# Editing a nanobody against protein spackle

A methionine on a helix of protein spackle lies at the heart of this site, touched by four side chains of the starting nanobody.

Target sequence: MKKFIFATIFALASCAAQPAMAGYDKDLCEWSMTADQTEVETQIEADIMNIVKRDRPEMKAEVQKQLKSGGVMQYNYVLYCDKNFNNKNIIAEVVGE

Starting nanobody: QVQLVESGGGLVQAGASLRLSCAASGSSSSIRILAMGWYRQAPGKQRELVAAILTESGRTNYADSVKGRFTISRDRAKNMVYLQMNSLKPEDTAVYYCNFRYVEDGLFQESWGQGTQVTVSS

Here is the predicted structure of the unmutated complex.
């Protein structure tokens, strides 16, 4: 059962662009801690880029550059396991502001 | 700065069993281990998840290729994770890596062991 596929059902589903919800969700948090690292990293990048598109689209290239050089796995907990996610500025964390 | 040391690898015949262990050391009292797991990498292949376990709840995730043959378990008090590997096949031949996902000093981190070789001969 791919529960996190269901977490993206409420968005336009495609294999290359399956947006998911950033922010605390018990099932997403548990998935992100136990799923294959490559699958988790793909989801993290997609969710960060969706936030960029929503909030700071002019930052797209800079955020992509930082994620490529620094990796994405360090954002696992803040995106899915931190109940204070709504008070976080993930874009600022990525670009070092 | 958790340091991970794997043990229990070796050369065995197909159908045999092995038990891998991974011990964490160097942790501070501020560490909270969220998940522990095993990955493997065969020559010429990408590293892949074998099994993972949530430290608090004990919920598990297994690669399809090992379901029913491998069992992950942990000892929360000792910060140890184990992989019981039964009915081993030549395709299980790989270096097996222990992985911990944890928070230390408010920051999420991963640690990887150096790996232990498992070789399964036909």
């Amino acid at each position: 059962m791919k529960k996190f596929i269901f977490a993206t059902i409420f968005a336009l589903a495609s294999c290359a662009a399956q947006p998911a919800m950033a922010g605390y969700d018990k099932d997403l948090c548990e998935w992100s801690m136990t799923a294959d690292q490559t699958e988790v990293e793909t989801q993290i990048e997609a969710d960060i880029m969706n936030i960029v598109k929503r909030d700071r689209p002019e930052m797209k290239a800079e955020v992509q550059k930082q994620l490529k050089s620094g990796g994405v796995m360090q954002y696992n907990y803040v995106l899915y396991c931190d109940k204070n996610f709504n008070n976080k500025n993930i874009i600022a964390e990525v670009v070092g502001e | 700065q958790v340091q991970l040391v794997e043990s229990g690898g070796g050369l065995v015949q197909a159908g045999a069993s092995l038990r891998l262990s991974c011990a964490a050391s160097g942790s501070s009292s501020s560490i909270r281990i969220l998940a522990m797991g095993w990955y493997r990498q065969a020559p010429g292949k990408q590293r892949e998840l074998v099994a993972a376990i949530l430290t608090e709840s004990g919920r598990t995730n297994y690669a399809d290729s090992v379901k029913g043959r491998f069992t992950i378990s942990r000892d929360r008090a000792k910060n140890m994770v184990y992989l019981q590997m039964n009915s081993l096949k030549p395709e299980d031949t790989a270096v097996y890596y222990c992985n911990f996902r944890y928070v230390e000093d408010g920051l999420f981190q991963e640690s990887w062991g150096q790996g232990t070789q498992v070789t399964v001969s036909s």

That residue is target Met33. The binder's CDR1 and CDR3 loops gather around it and target Tyr77, CDR2 covers target Glu30 and Thr34, and the framework meets target Ala35 through Gln37. All structures and effects on binding here are computed, not measured. Each trial edits the parent, the best design so far.

## Trial 1: Phe108→Leu

Think of Phe108→Leu as a large downgrade to predicted binding. In the parent, this CDR3 ring rests against target Met33, Gln74, Asn76 and Tyr77. The variant cannot be placed reliably, perhaps because leucine is too small to span that surface.

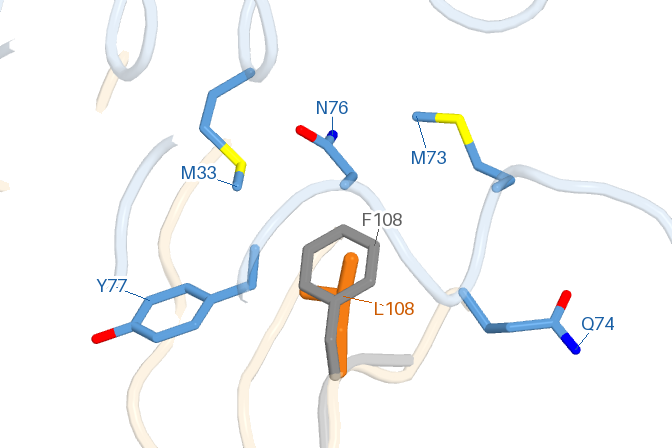
Phe108→Leu on the parent's pose, with the old side chain gray, the new one orange, and target Met33, Gln74, Asn76 and Tyr77 blue. Only one of the repeated predictions is pictured each time, with dashes for its possible hydrogen bonds; only those that persist from model to model count as bonds in the text.

## Trial 2: Arg59→His + Asn61→Leu + Glu110→Val

The binder with these edits should bind far less avidly than the parent. In CDR2, Arg59 forms a salt bridge with target Glu30 and Asn61 hydrogen-bonds to the target's Thr34 backbone, while CDR3's Glu110 bonds to target Gln37. The replacements are poorly suited to those polar roles, but no dependable pose emerges and no single edit can be blamed.

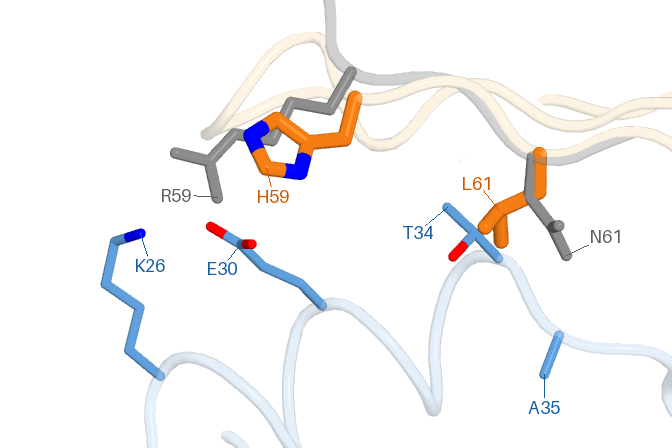
Asn61→Leu and Arg59→His on the parent's pose, near target Glu30 and Thr34.

## Trial 3: Ile53→His + Leu54→Ile + Arg101→Lys

Here's the takeaway for this trio: predicted binding deteriorates sharply. In CDR2, Ile53 only grazes target Thr34, while Leu54 lies against target Glu30 and Thr34. CDR3's Arg101 hydrogen-bonds to the target backbone at Ser32 and Met33. The variant's placement is uncertain, and the three effects cannot be separated.

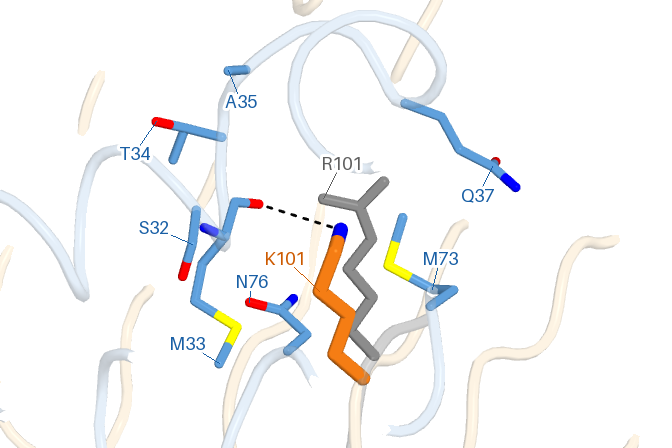
Arg101→Lys beside target Ser32, Met33 and Met73.

## Trial 4: Ala52→Asn

With Ala52→Asn, the binder's modelled affinity falls steeply. This CDR2 alanine sets its methyl group against target Thr34. Asparagine yields no trustworthy pose, suggesting little room for a larger, polar group.

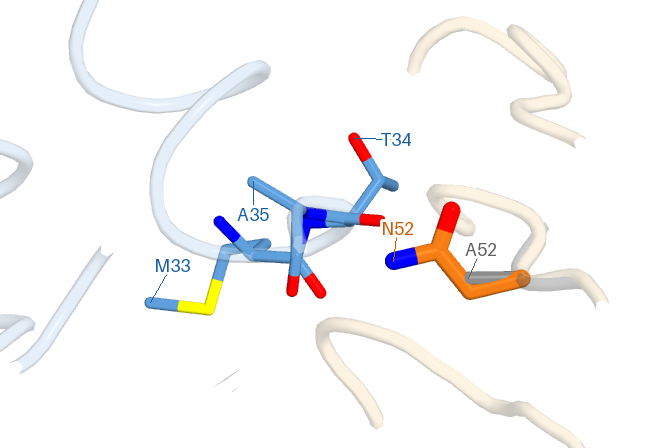
Ala52→Asn on the parent's pose, near target Met33, Thr34 and Ala35.

## Trial 5: Asn61→Val

Think of Asn61→Val as a major downgrade to computed binding. The parent's asparagine both touches target Thr34 and hydrogen-bonds to its backbone. Valine's side chain cannot make that bond, which may be why the variant finds no convincing placement.

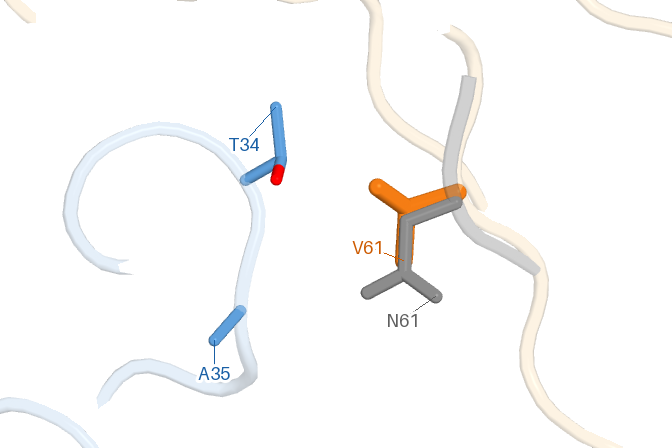
Asn61→Val on the parent's pose, near target Thr34 and Ala35.

## Trial 6: Ile53→His + Arg101→Val + Phe108→Asn

This variant should bind much less avidly than the parent. Binder Ile53 is marginal to the interface, but Arg101 and Phe108 both press on target Met33. Shortening both plausibly uncovers the methionine, although there is no reliable pose to confirm it.

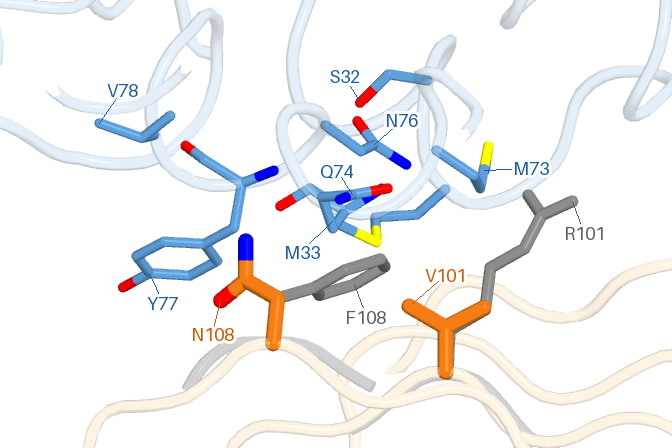
Phe108→Asn and Arg101→Val on the parent's pose, around target Met33, Met73 and Tyr77.

## Trial 7: Arg59→Lys + Arg101→Lys

The takeaway for the two lysines: predicted binding improves, and this design becomes the parent. Binder Lys59 keeps the salt bridge to target Glu30, though it sits near the like charge of target Lys26. Binder Lys101 stays against target Met33 but gives up arginine's backbone bonds and its contact with target Met73.

These contacts do not explain the gain, and neither edit is isolated. Still, Lys101 is tolerated here, which casts suspicion on the CDR2 edits of trial 3.

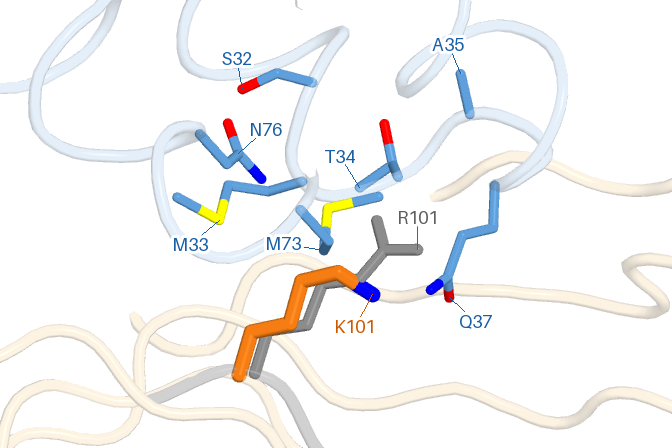
Arg101→Lys with target Ser32, Met33, Gln37 and Met73.

## Trial 8: Leu34→Arg + Val103→Tyr

Through these two edits, expected affinity falls a long way. Leu34 in CDR1 touches target Met33 and Tyr77, and Val103 in CDR3 meets the same tyrosine. The variant has no dependable pose. A charge in this hydrophobic cluster, a bulky ring beside it, or both could be responsible.

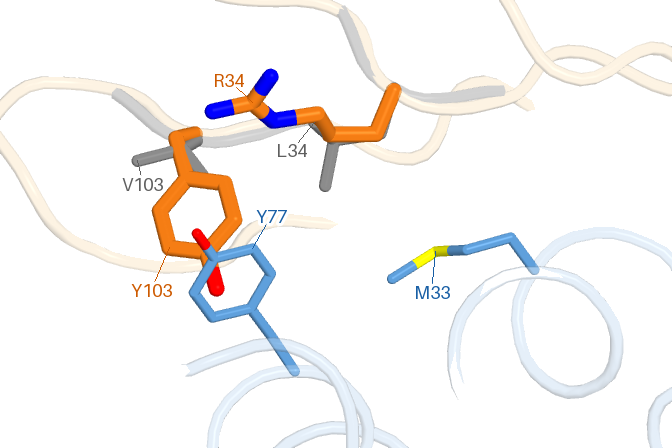
Leu34→Arg and Val103→Tyr on the parent's pose, against target Met33 and Tyr77.

## Trial 9: Phe108→Leu

Think of Phe108→Leu, now on the double-lysine parent, as another large predicted downgrade. Phenylalanine still spans target Met33, Gln74, Asn76 and Tyr77, and leucine again leaves the placement unresolved. The repeat suggests that hydrophobicity alone cannot replace a broad, flat ring.

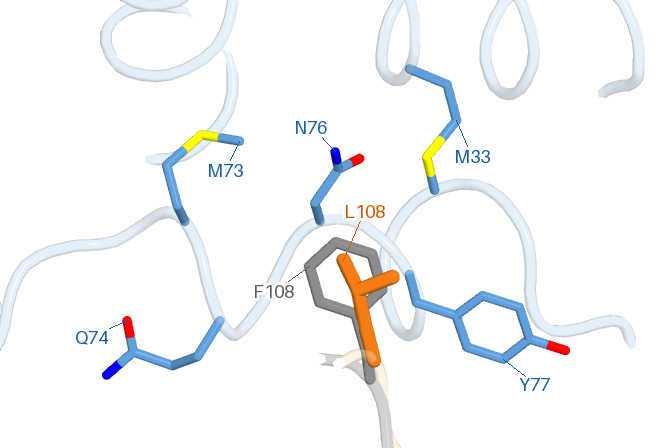
Phe108→Leu among target Met33, Gln74, Asn76 and Tyr77.

## Trial 10: Asn61→Val

The binder with Asn61→Val should bind far less avidly than the current parent. Valine touches target Thr34 but loses the backbone hydrogen bond. Framework Leu49 also trades its contact with target Ala35 and its backbone bond to target Asp36 for a contact with Thr34, and binder Ala35 leaves target Met33. The asparagine seems to help seat the wider interface.

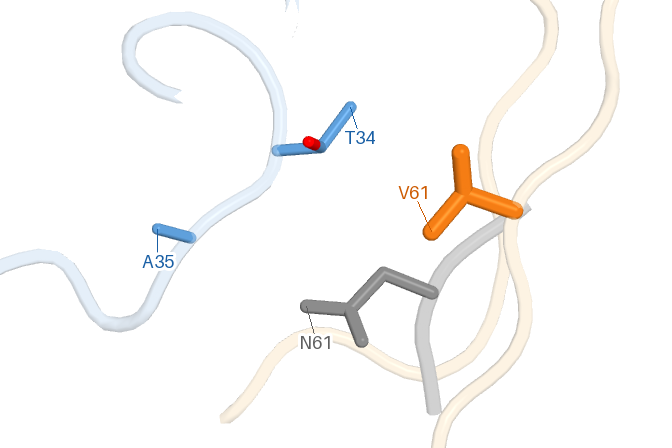
Asn61→Val beside target Thr34 and Ala35.

## Trial 11: Lys59→Ser

Here's the takeaway for Lys59→Ser: modelled binding deteriorates. Short, neutral serine makes no lasting contact with the target. Losing the salt bridge to target Glu30 apparently costs more than is saved by removing a positive charge near target Lys26.

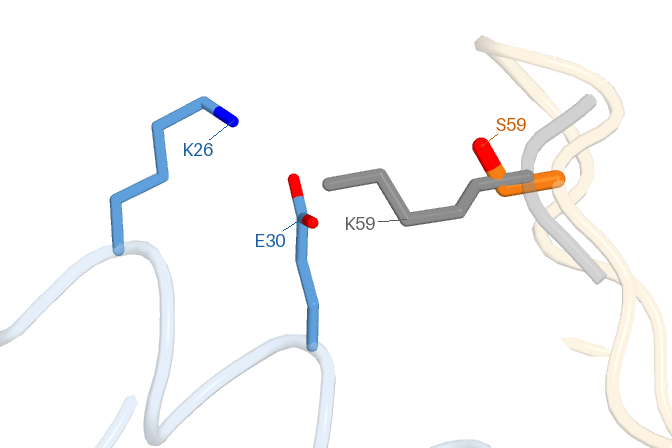
Lys59→Ser near target Lys26 and Glu30.

## Trial 12: Arg32→Ile + Leu34→Tyr

With this CDR1 pair, predicted affinity drops sharply. In the parent, Arg32 hydrogen-bonds to target Tyr77, and Leu34 nestles against that ring and target Met33. Isoleucine cannot supply the bond and tyrosine may crowd the cluster, but the variant's pose is too uncertain to say which matters.

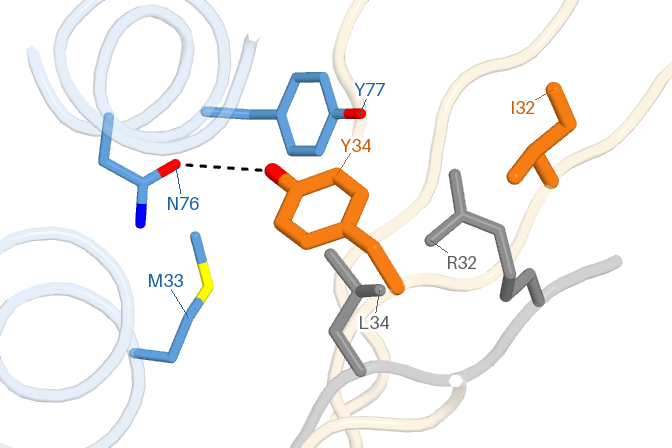
Leu34→Tyr and Arg32→Ile with target Met33, Asn76 and Tyr77.

## Trial 13: Lys101→Val

Think of Lys101→Val as a severe downgrade to expected binding. Lysine lays its long, flexible chain against target Met33, whereas valine gives no reliable complex. A short, branched side chain probably cannot follow the same path.

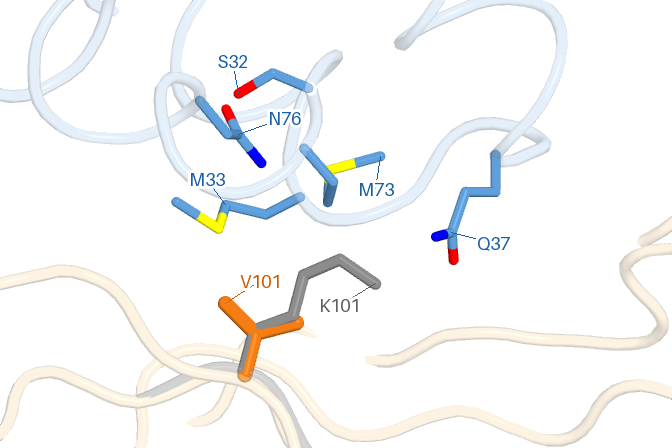
Lys101→Val on the parent's pose, near target Met33, Gln37 and Met73.

## Trial 14: Leu54→Met

The binder with Leu54→Met should bind more avidly than the parent, and the edit is carried forward. Methionine keeps leucine's contacts with target Glu30 and Thr34 and adds target Met33. Its longer, unbranched chain appears to let CDR2 join the hydrophobic packing at the centre.

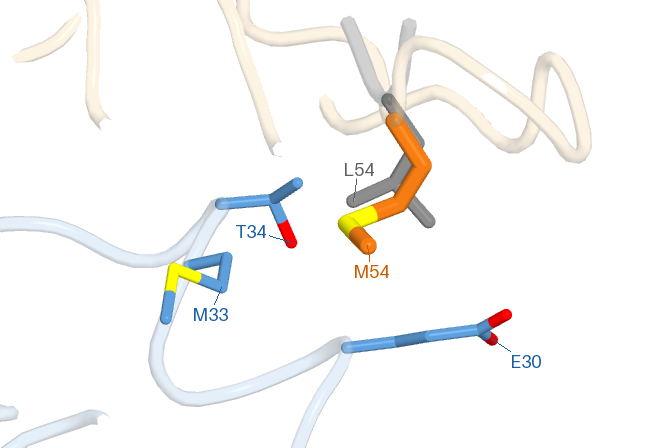
Leu54→Met against target Glu30, Met33 and Thr34.

## Trial 15: Ala35→Pro + Lys101→Phe + Val103→Leu

The takeaway for these three: computed binding deteriorates badly. Binder Ala35 and Lys101 both touch target Met33, and binder Val103 touches target Tyr77. Proline may distort the CDR1 backbone, or the bulkier CDR3 residues may not fit. With no credible pose, the cause stays open.

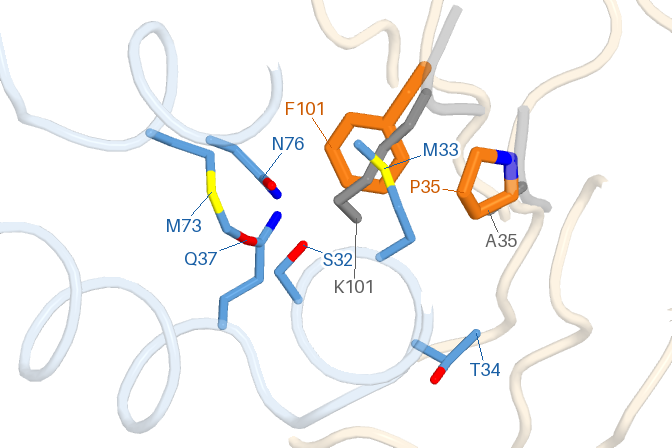
Lys101→Phe and Ala35→Pro on the parent's pose, around target Met33, Thr34 and Gln37.

## Trial 16: Ser57→Asp + Val103→Ile + Glu110→Gln

Through these edits, predicted affinity rises, and all three pass into the parent. In CDR2, Ser57 hardly reaches target Glu30, whereas Asp57 forms a salt bridge with target Lys26, despite Glu30's like charge nearby. Binder Ile103 keeps valine's contact with target Tyr77.

Binder Gln110 only brushes target Gln37 and Met73, losing glutamate's hydrogen bond to Gln37. Binder Lys101 gains a bond to that glutamine, while framework Tyr39 loses one to its backbone. The new salt bridge is a plausible contributor, but the credit belongs to the set.

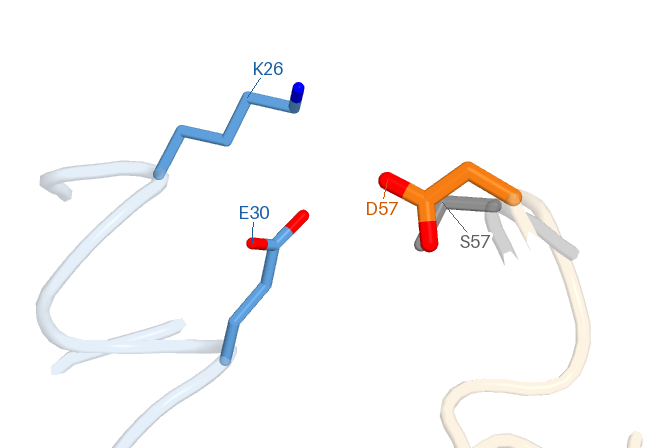
Ser57→Asp near target Lys26 and Glu30.

## Trial 17: Ala52→Leu + Asn61→Gln

Think of this pair as a large downgrade to modelled binding. Both bigger side chains still touch target Thr34, but the bond to its backbone disappears and the binder shifts. New contacts, including binder Phe108 with target Met73, come at the expense of binder Ala35 on target Met33, Tyr39 on target Gln37 and Leu49 on target Ala35. Extra bulk probably pushes the nanobody out of register.

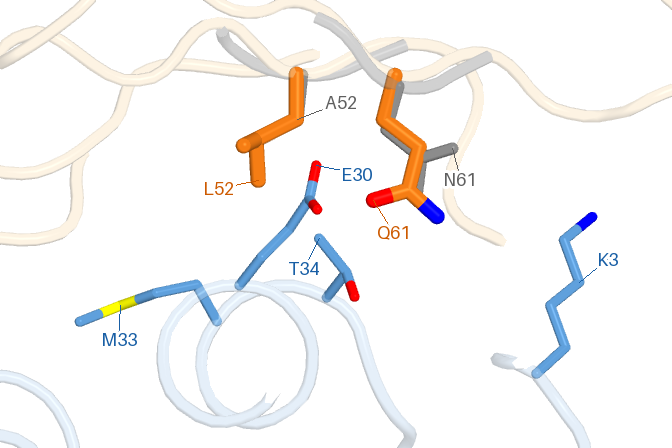
Asn61→Gln and Ala52→Leu, with the parent laid onto the variant's pose, near target Glu30, Met33 and Thr34.

## Trial 18: Lys101→Asn

The binder with Lys101→Asn should bind less avidly than the parent. Asparagine still touches target Met33 but loses lysine's hydrogen bond to target Gln37, presumably for lack of reach.

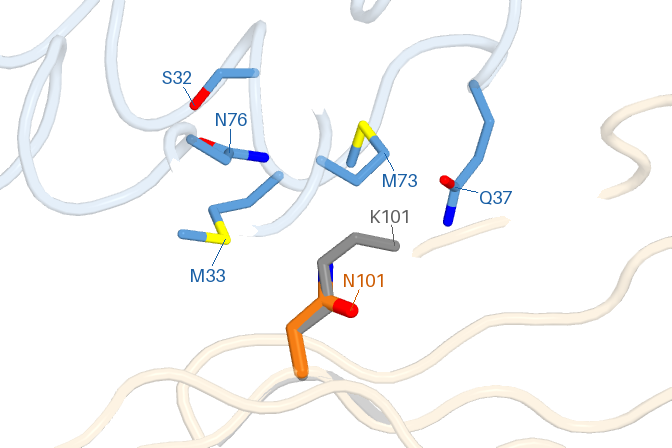
Lys101→Asn near target Met33, Gln37 and Met73.

## The resulting design

The best design is the one from trial 16, carrying Leu54→Met + Ser57→Asp + Arg59→Lys + Arg101→Lys + Val103→Ile + Glu110→Gln. It is predicted to bind far better than the starting nanobody, with a confidently modelled interface.

Final sequence: QVQLVESGGGLVQAGASLRLSCAASGSSSSIRILAMGWYRQAPGKQRELVAAIMTEDGKTNYADSVKGRFTISRDRAKNMVYLQMNSLKPEDTAVYYCNFKYIEDGLFQQSWGQGTQVTVSS

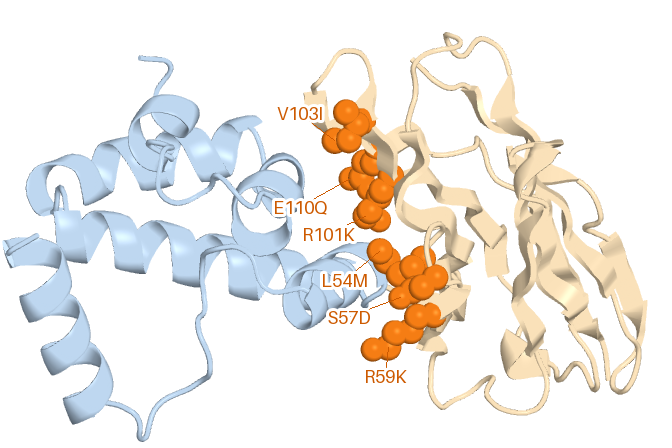
The whole final complex, with the target pale blue, the binder pale orange and the changed side chains as orange spheres.

## What this target wants from a binder

The predictions favor close hydrophobic packing around target Met33 and Tyr77. On the binder, that means an aromatic Phe108, aliphatic Leu34 and Ile103, a small Ala35 and a flexible Met54. Binder position 101 does best with a long, positively charged chain, with lysine reaching both target Met33 and Gln37.

At target Thr34, they favor a small Ala52 and the hydrogen-bonding amide of Asn61 on the binder. At the charged edge, they favor binder Lys59 opposite target Glu30 and, less certainly, Asp57 opposite target Lys26. Framework Leu49 meets target Ala35 and Asp36, and framework Tyr39 and Trp112 meet target Gln37, though no trial tests them.

The predictions argue against shrinking binder Phe108, shortening Lys59 or Lys101, enlarging Ala52 or replacing Asn61. Charge or bulk at binder position 34 also looks unfavorable, though that evidence comes only from combined edits.